# Mutating a minibinder against a Stentor coeruleus protein

The target was the distal membrane arm assembly complex 2-like protein of Stentor coeruleus.

Target sequence: MGAGCCMKMESKKPVMIVKAKEEKERAFADFQLYYKTNKGFMHQKIKPIFKQICKTGKYDSDIINLNFVNFQKARAEFLLQLIPYFHNIKILKLWKSSLGSEGIKTIAYDLGSLESLEVLSLEDNSLGPDGSMHLAGALEKLKKLRELWLHINDIGMIGAACIADALGGLKDLERLGLDENQMENKGALKIVTCVKELKNLKMLGLGYNMITEDACLNIVSMLGMLPLEKLILSGNAINEDSHSSMITLLPRTLIIF

Starting binder: QKKEKIIRKIRNDLFYYEESPVFDLEDLKEYMEVVAEEAKEEGIDADEVMEEFEKMLEEFLEK

Predicted structure:
Amino acid sequence: MGAGCCMKMESKKPVMIVKAKEEKERAFADFQLYYKTNKGFMHQKIKPIFKQICKTGKYDSDIINLNFVNFQKARAEFLLQLIPYFHNIKILKLWKSSLGSEGIKTIAYDLGSLESLEVLSLEDNSLGPDGSMHLAGALEKLKKLRELWLHINDIGMIGAACIADALGGLKDLERLGLDENQMENKGALKIVTCVKELKNLKMLGLGYNMITEDACLNIVSMLGMLPLEKLILSGNAINEDSHSSMITLLPRTLIIF
Amino acid sequence: QKKEKIIRKIRNDLFYYEESPVFDLEDLKEYMEVVAEEAKEEGIDADEVMEEFEKMLEEFLEK
Repeated sequence: MGAGCCMKMESKKPVMIVKAKEEKERAFADFQLYYKTNKGFMHQKIKPIFKQICKTGKYDSDIINLNFVNFQKARAEFLLQLIPYFHNIKILKLWKSSLGSEGIKTIAYDLGSLESLEVLSLEDNSLGPDGSMHLAGALEKLKKLRELWLHINDIGMIGAACIADALGGLKDLERLGLDENQMENKGALKIVTCVKELKNLKMLGLGYNMITEDACLNIVSMLGMLPLEKLILSGNAINEDSHSSMITLLPRTLIIF
Repeated sequence: QKKEKIIRKIRNDLFYYEESPVFDLEDLKEYMEVVAEEAKEEGIDADEVMEEFEKMLEEFLEK
């Protein structure tokens, strides 16, 4: 009957709780000092977010809009400082924010910690193949993601393969935009191979990716089991003679040529 | 050549505006300012680019 005495090991938990509280308080103090030291260099869309967190210790919205912030000038490190406070964020908008491969590399690990994220908008950020590889690591962790917007990122064939591998586990994904990424046949086919099992997928954008007619026919054939509402194939090498064949293979899908 | 590239990019971006429910009117206003600044950096008449933008937006909204 000595199990009751052994079950009172809670004295060690108070020490762990005190250390965690002290670490959180120090991190917040460091955050406040960081803001005080750097506020003169902050973009007008970033500074108010820092100010709210400095005042209350948290950020109360589920949306972060950093569209069009030039992170080449504003440095992605400012965003890195904010991410630990974004635990309730559902929508992150970073369209045309000049992240580049180095910017996304800087934030990718912490971006993956945003477990509540449902929408990630990263269009037109010059991620490149290397940036896409880092992003893929974050995407694997974003299990609630419903929308991913990545058009115009120079992802390339290799980057597409990395992104594709991460997408296969994103079972809630509904919308995926990958237009203008130079993925070519192999990149596009890899994407489709990995997303053809995502039963919630409603929209897939593959426009302007240097995909040949035969590869587009294969893609259309592979997507036949999905409840796909829209497929964008515009700007690829598809002859008009093939349109009716592709429509027949996906009769319930709006295909944009 | 540079002007045509910018105009084509605007048309493509407006296409994706329709597809994304998170892209709102405040984003569109800010986007217009960004496009105007990019035109100036390329040495292109920003007023001319914005006229084409407004025409495309009018066409977009009539759909």

All structures and binding effects described here were computed, not measured.

## Asparagine 12 to isoleucine

Mutating asparagine 12 to isoleucine gave a better predicted binder than the starting design. In the binder's first helix, Asn12 had hydrogen-bonded to target Glu180. Isoleucine instead packed against target His151, Ile152, Asp179, Glu180 and Tyr208, suggesting that covering this patch was worth more than the hydrogen bond. The mutation was kept.

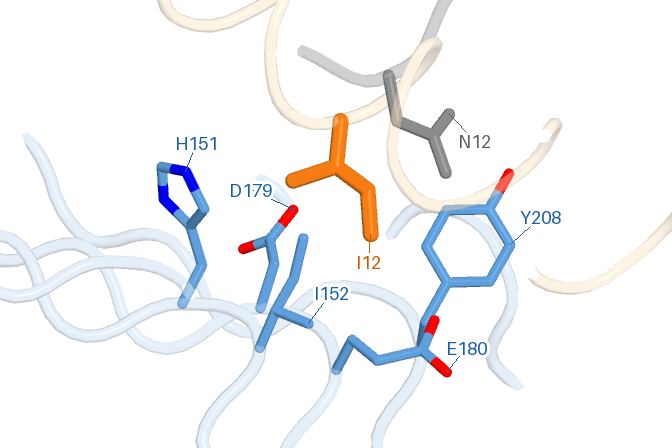
Asparagine 12 (gray) to isoleucine (orange), with target His151, Ile152, Asp179, Glu180 and Tyr208 (blue). Throughout, dashed lines are the polar contacts of just the one model drawn; a bond that most other predictions lack is treated as absent in the text.

## Phenylalanine 15 to tyrosine

Predicted affinity was maintained after changing phenylalanine 15 to tyrosine. This first-helix ring still lay against target Ile232 and also touched Lys230 and Ile256, but the added hydroxyl made no hydrogen bond to the target. Phe15 stayed.

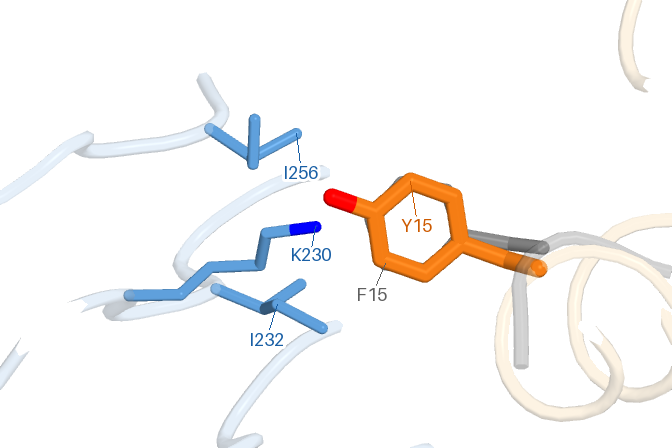
Phenylalanine 15 to tyrosine, with target Lys230, Ile232 and Ile256.

## Isoleucine 12 to asparagine, tyrosine 16 to phenylalanine, tyrosine 31 and valine 34 to isoleucine

With isoleucine 12 to asparagine, tyrosine 16 to phenylalanine, and tyrosine 31 and valine 34 to isoleucine, modelled binding dropped sharply. The variant could not be placed reliably on the target and was discarded.

Besides giving up Ile12, it removed the hydroxyl of Tyr16, a residue that had hydrogen-bonded to target Asp179 and packed against Trp149 and His151. In the second helix, Tyr31 had rested on target Phe68 and Trp95, and Val34 on Phe68 and Lys96. Disturbing both helices at once may have been too much, but no single mutation could be blamed.

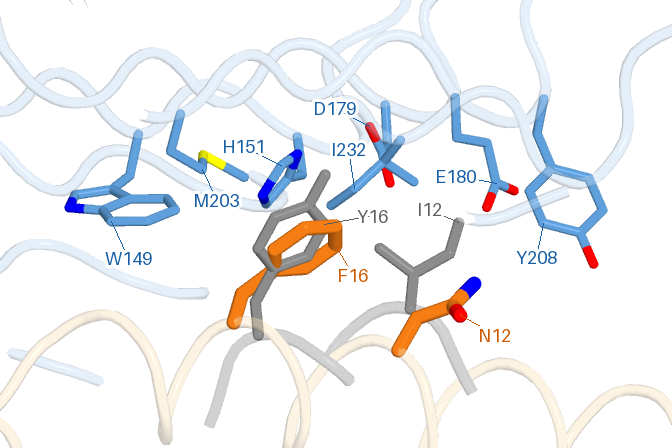
Tyrosine 16 to phenylalanine and isoleucine 12 to asparagine, with target Trp149, His151, Asp179, Glu180 and Tyr208.

## Valine 22 to leucine

Valine 22 to leucine was predicted to be on par with the best design so far. In the loop after the first helix, valine had touched target Ile91, Lys93 and Val119, with a backbone hydrogen bond to Lys93. Leucine kept only the Ile91 contact, so a close fit here appeared dispensable. It was not adopted.

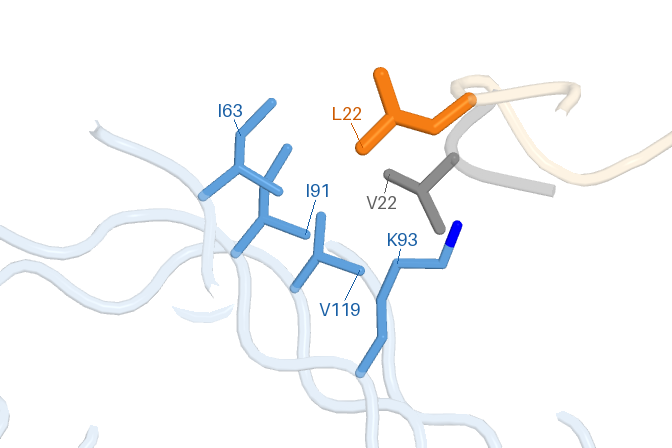
Valine 22 to leucine, with target Ile91, Lys93 and Val119.

## Tyrosine 16 to histidine, aspartate 24 to glutamate

Tyrosine 16 to histidine with aspartate 24 to glutamate seemed to leave computed affinity intact. Histidine lost target Met203 and Ile232 but preserved the packing on Trp149 and His151 and the hydrogen bond to Asp179, perhaps the more important contacts. Either acid at loop position 24 only grazed target Lys93. Neither mutation was kept.

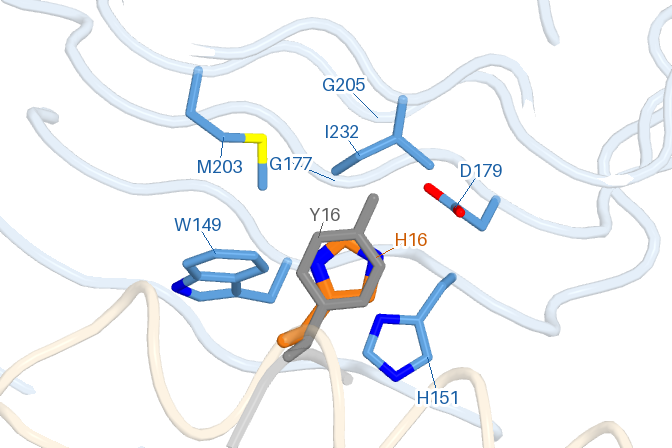
Tyrosine 16 to histidine, with target Trp149, His151, Asp179, Met203 and Ile232.

## Tyrosine 17 to tryptophan, proline 21 to threonine

Tyrosine 17 to tryptophan with proline 21 to threonine outperformed the best design so far in the predictions. The loop proline had scarcely reached target Glu147, whereas threonine packed against it and formed side-chain and backbone hydrogen bonds. Proline has neither a hydroxyl nor a backbone NH to donate. Neither ring at first-helix position 17 touched the target consistently, so threonine offered the more visible explanation, though it was not tested alone. Both were carried forward.

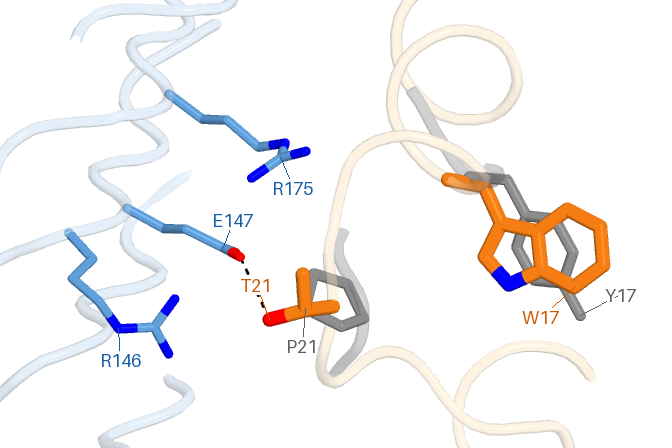
Proline 21 to threonine and tyrosine 17 to tryptophan, with target Arg146, Glu147 and Arg175.

## Aspartates 13 and 27 to asparagine

Computed affinity was essentially unchanged after mutating aspartates 13 and 27 to asparagine. In the first helix, Asn13 stayed against target Trp95, shedding both a hydrogen bond to His151 and a likely repulsion from Asp124. In the second, Asn27 lost the salt bridge to target Lys93 and the hydrogen bond to Asn65, but held Asn67. Gains and losses may have cancelled, and both aspartates stayed.

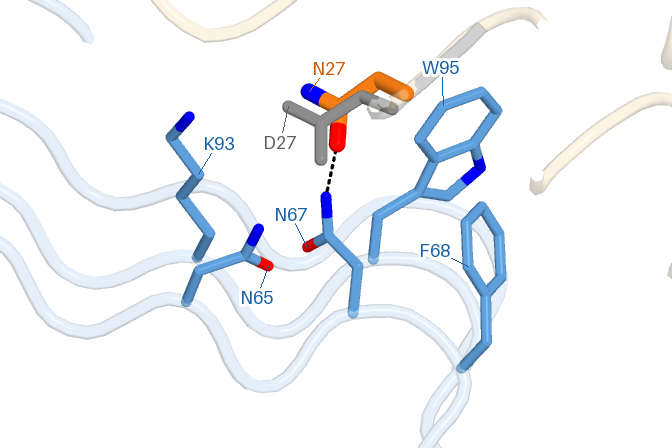
Aspartate 27 to asparagine, with target Asn65, Asn67 and Lys93.

## Aspartate 27 to serine, tyrosine 31 to methionine

When aspartate 27 to serine was combined with tyrosine 31 to methionine, modelled binding fell. The short serine lost the bonds to target Asn65, Asn67 and Lys93. Methionine still touched target Phe68 and Trp95, although a flexible chain may suit those rings less well than tyrosine. Either could have contributed, and both were dropped.

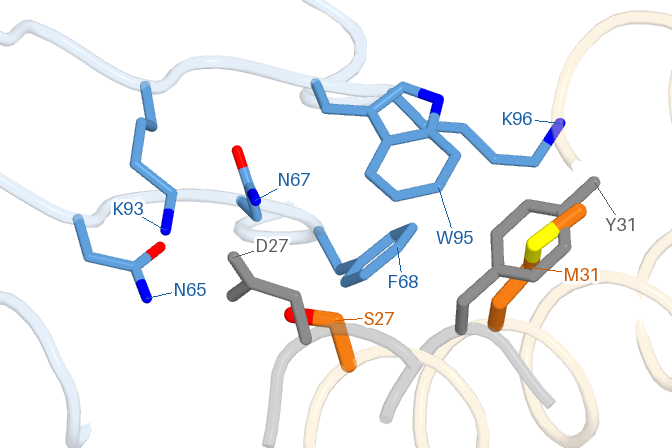
Aspartate 27 to serine and tyrosine 31 to methionine, with target Asn65, Asn67, Phe68, Lys93 and Trp95.

## Lysine 9 to glutamate, aspartate 13 to phenylalanine, phenylalanine 15 to methionine, tyrosine 16 to tryptophan

Lysine 9 to glutamate, aspartate 13 to phenylalanine, phenylalanine 15 to methionine and tyrosine 16 to tryptophan were together expected to match the best design so far. Glu9 brought a negative charge near target Asp124, while Phe13 removed one and still touched Trp95. Met15 retained target Ile232. Trp16 stayed against target Trp149 and His151, hydrogen-bonding to His151 instead of Asp179. Much of the first helix's packing thus survived, but nothing was adopted.

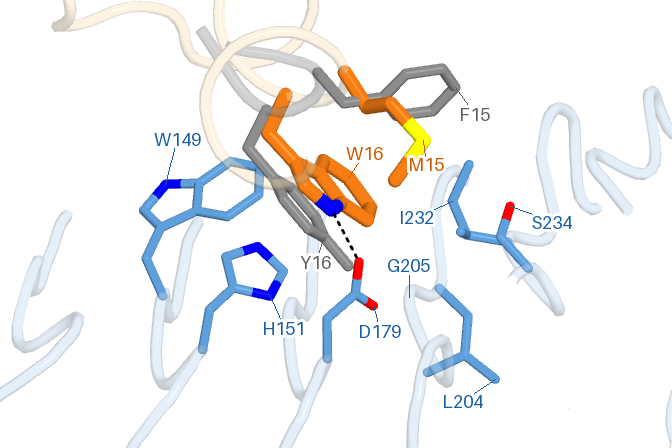
Tyrosine 16 to tryptophan and phenylalanine 15 to methionine, with target Trp149, His151, Asp179 and Ile232.

## Arginine 8 to glutamate, glutamate 19 to lysine, aspartate 24 to proline, aspartate 27 to glutamate

Arginine 8 to glutamate, glutamate 19 to lysine, aspartate 24 to proline and aspartate 27 to glutamate appeared to diminish predicted affinity. The first-helix charge reversals broke salt bridges from binder Arg8 to target Glu180 and from binder Glu19 to target Lys230. Glu8 now faced a like charge, and Lys19 made no lasting contact. Pro24 and Glu27 both lost salt bridges to target Lys93, and Glu27 also lost its hydrogen bond to Asn67. Poorer charge pairing was a plausible cause, and the variant was discarded.

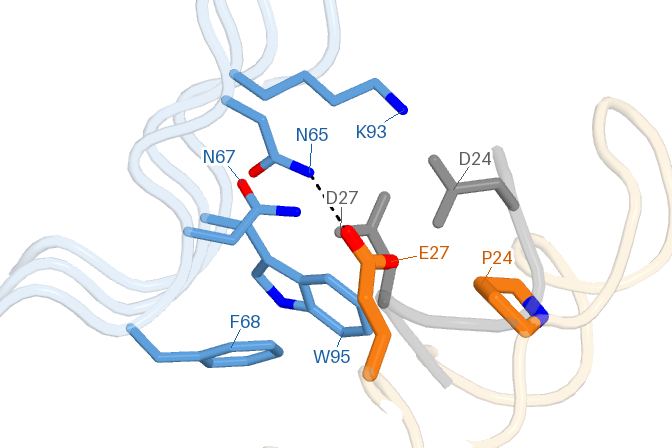
Aspartate 27 to glutamate and aspartate 24 to proline, with target Asn65, Asn67, Phe68 and Lys93.

## Aspartate 24 to threonine

Aspartate 24 to threonine alone made little difference to the predicted ranking. The neutral threonine gave up the salt bridge to target Lys93, suggesting that this pairing mattered little, perhaps because binder Asp27 engaged the same lysine. Asp24 stayed.

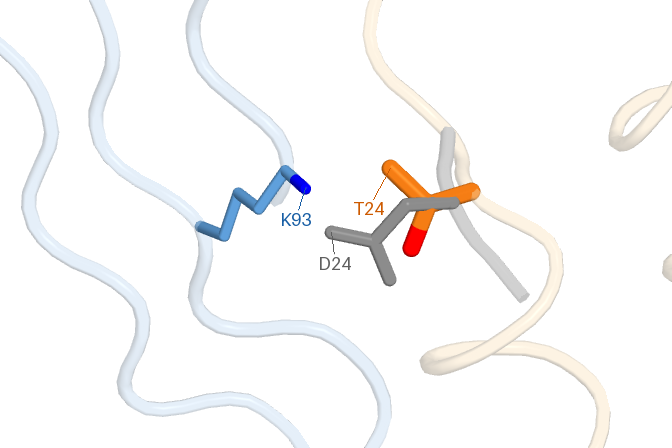
Aspartate 24 to threonine, with target Lys93.

## Serine 20 to asparagine, threonine 21 to proline, valine 22 to serine, phenylalanine 60 to valine

Predicted affinity was maintained with serine 20 to asparagine, threonine 21 to proline, valine 22 to serine and phenylalanine 60 to valine. Pro21 lost the hydrogen bonds to target Glu147, and Ser22 only brushed the target. Asn20 stayed on target Trp149 and gained a hydrogen bond to Glu123, possibly compensating. Position 60, in the third helix, lay outside the interface. The variant was not kept, but it showed that Thr21 was replaceable in this setting.

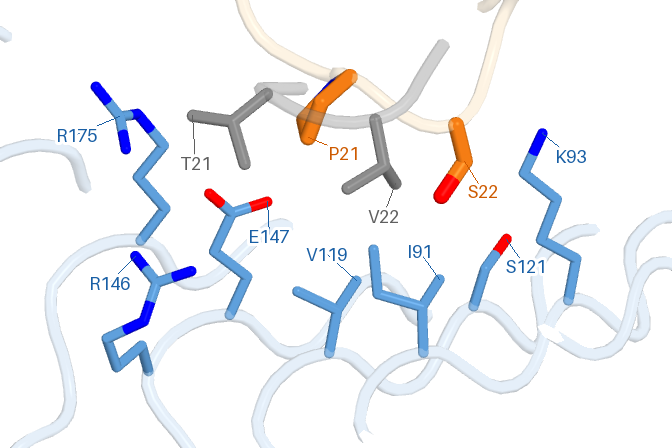
Valine 22 to serine and threonine 21 to proline, with target Ile91, Lys93, Val119 and Glu147.

## Tyrosine 16 to aspartate, glutamate 19 to tyrosine

With tyrosine 16 to aspartate and glutamate 19 to tyrosine, modelled binding declined. Asp16 still touched target Trp149 and hydrogen-bonded to His151, but lost Asp179 and put a negative charge near Glu123. Tyr19 packed against target Met203 and Lys230 without a salt bridge, although binder Glu18 took up that pairing. The lost ring, the repulsion or the missing acid at position 19 could each have mattered. Both mutations were dropped.

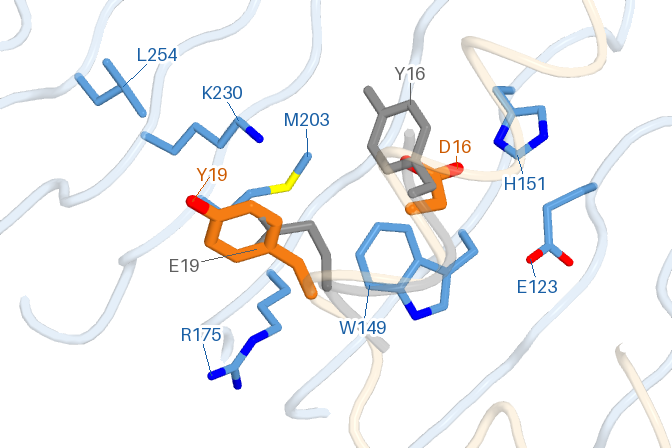
Tyrosine 16 to aspartate and glutamate 19 to tyrosine, with target Glu123, Trp149, His151, Met203 and Lys230.

## Lysine 5 to aspartate, aspartate 13 and valine 22 to serine, methionine 50 to isoleucine

Lysine 5 to aspartate, aspartate 13 and valine 22 to serine, and methionine 50 to isoleucine were predicted to improve on the best design so far. Ser13 kept target Trp95, lost the hydrogen bond to His151 and removed the charge near Asp124. That relief may have helped, although earlier variants lacking this charge had shown no gain. Ser22 retained target Ile91 and the backbone hydrogen bond to Lys93. Positions 5 and 50, in the first and third helices, made no consistent target contact. The contacts did not clearly explain the gain, and all four mutations were carried forward.

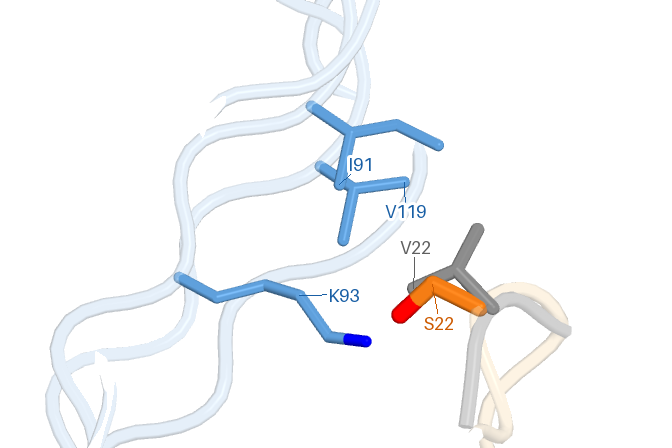
Valine 22 to serine, with target Ile91, Lys93 and Val119.

## Threonine 21 to isoleucine, serine 22 to tyrosine, glutamate 30 to aspartate, tyrosine 31 to phenylalanine

Threonine 21 to isoleucine, serine 22 to tyrosine, glutamate 30 to aspartate and tyrosine 31 to phenylalanine seemed to lower computed affinity. Isoleucine could not reproduce threonine's hydrogen bonds to target Glu147, while the bulky Tyr22 spread onto Val119 and Glu147. Nearby, binder Glu19 lost its contact with target Trp149 and its backbone hydrogen bond to Arg175. Asp30 kept the salt bridge to target Lys45, and Phe31 kept its packing partners, pointing tentatively to the loop. The variant was discarded.

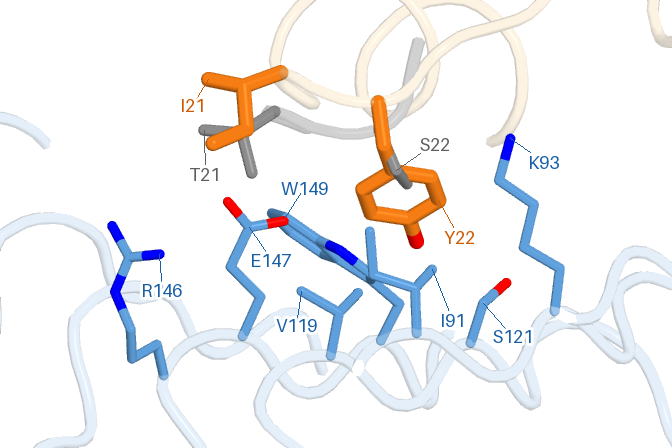
Serine 22 to tyrosine and threonine 21 to isoleucine, with target Ile91, Lys93, Val119 and Glu147.

## Aspartate 45 to asparagine, glutamate 62 to alanine

Aspartate 45 to asparagine with glutamate 62 to alanine left the prediction about level with the best design so far. These binder positions, in a loop and the third helix, had no stable target contact before or after. Neither mutation was kept.

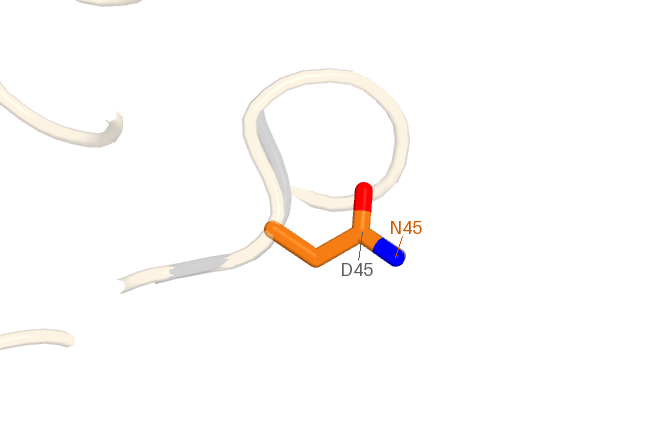
Aspartate 45 to asparagine, with no target residue close enough to be drawn.

## The final design

The best design overall carried Asp5, Ile12, Ser13, Trp17, Thr21, Ser22 and Ile50. It was predicted to bind far better than the start, with a confidently modelled interface in which Trp17 also touched target Trp95.

Final binder: QKKEDIIRKIRISLFYWEESTSFDLEDLKEYMEVVAEEAKEEGIDADEVIEEFEKMLEEFLEK

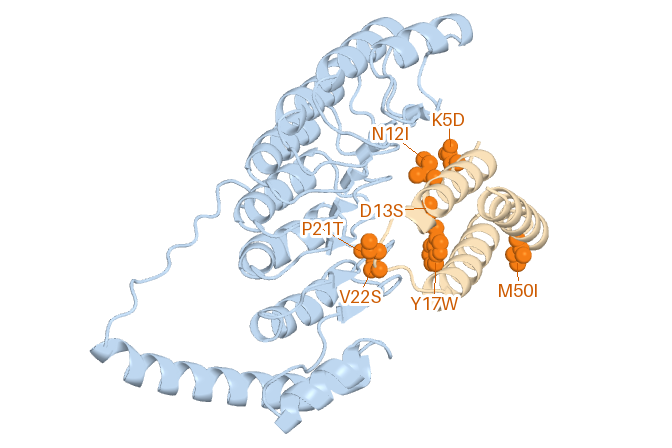
The final complex, with the target pale blue, the binder pale orange and side chains that differ from the start as orange spheres.

## What the predictions favored

In the binder's first helix, the predictions favored isoleucine at position 12, against the target patch around Ile152 and Tyr208. This was the only gain traced to a single mutation. Position 15 suited a largely nonpolar side chain on target Ile232, and position 16 a hydrogen-bonding ring beside target Trp149, His151 and Asp179. Arg8 and Glu19 complemented target Glu180 and Lys230, respectively.

In the loop, the favored design had threonine at position 21 to bond with target Glu147 and a small residue at 22, while position 24 was tolerant. In the second helix, it had Asp27 bonding to target Asn65, Asn67 and Lys93, with Tyr31 and Val34 on target Phe68. Binder Glu30 and Glu38 paired with target Lys45 and Lys96.

The predictions argued against charge reversals at binder positions 8 and 19, an acid at 16, losing the hydrogen bond from 27 to target Asn67, replacing Tyr31, and bulky residues at both 21 and 22. These cautions all came from combined mutations, so their individual costs remained uncertain.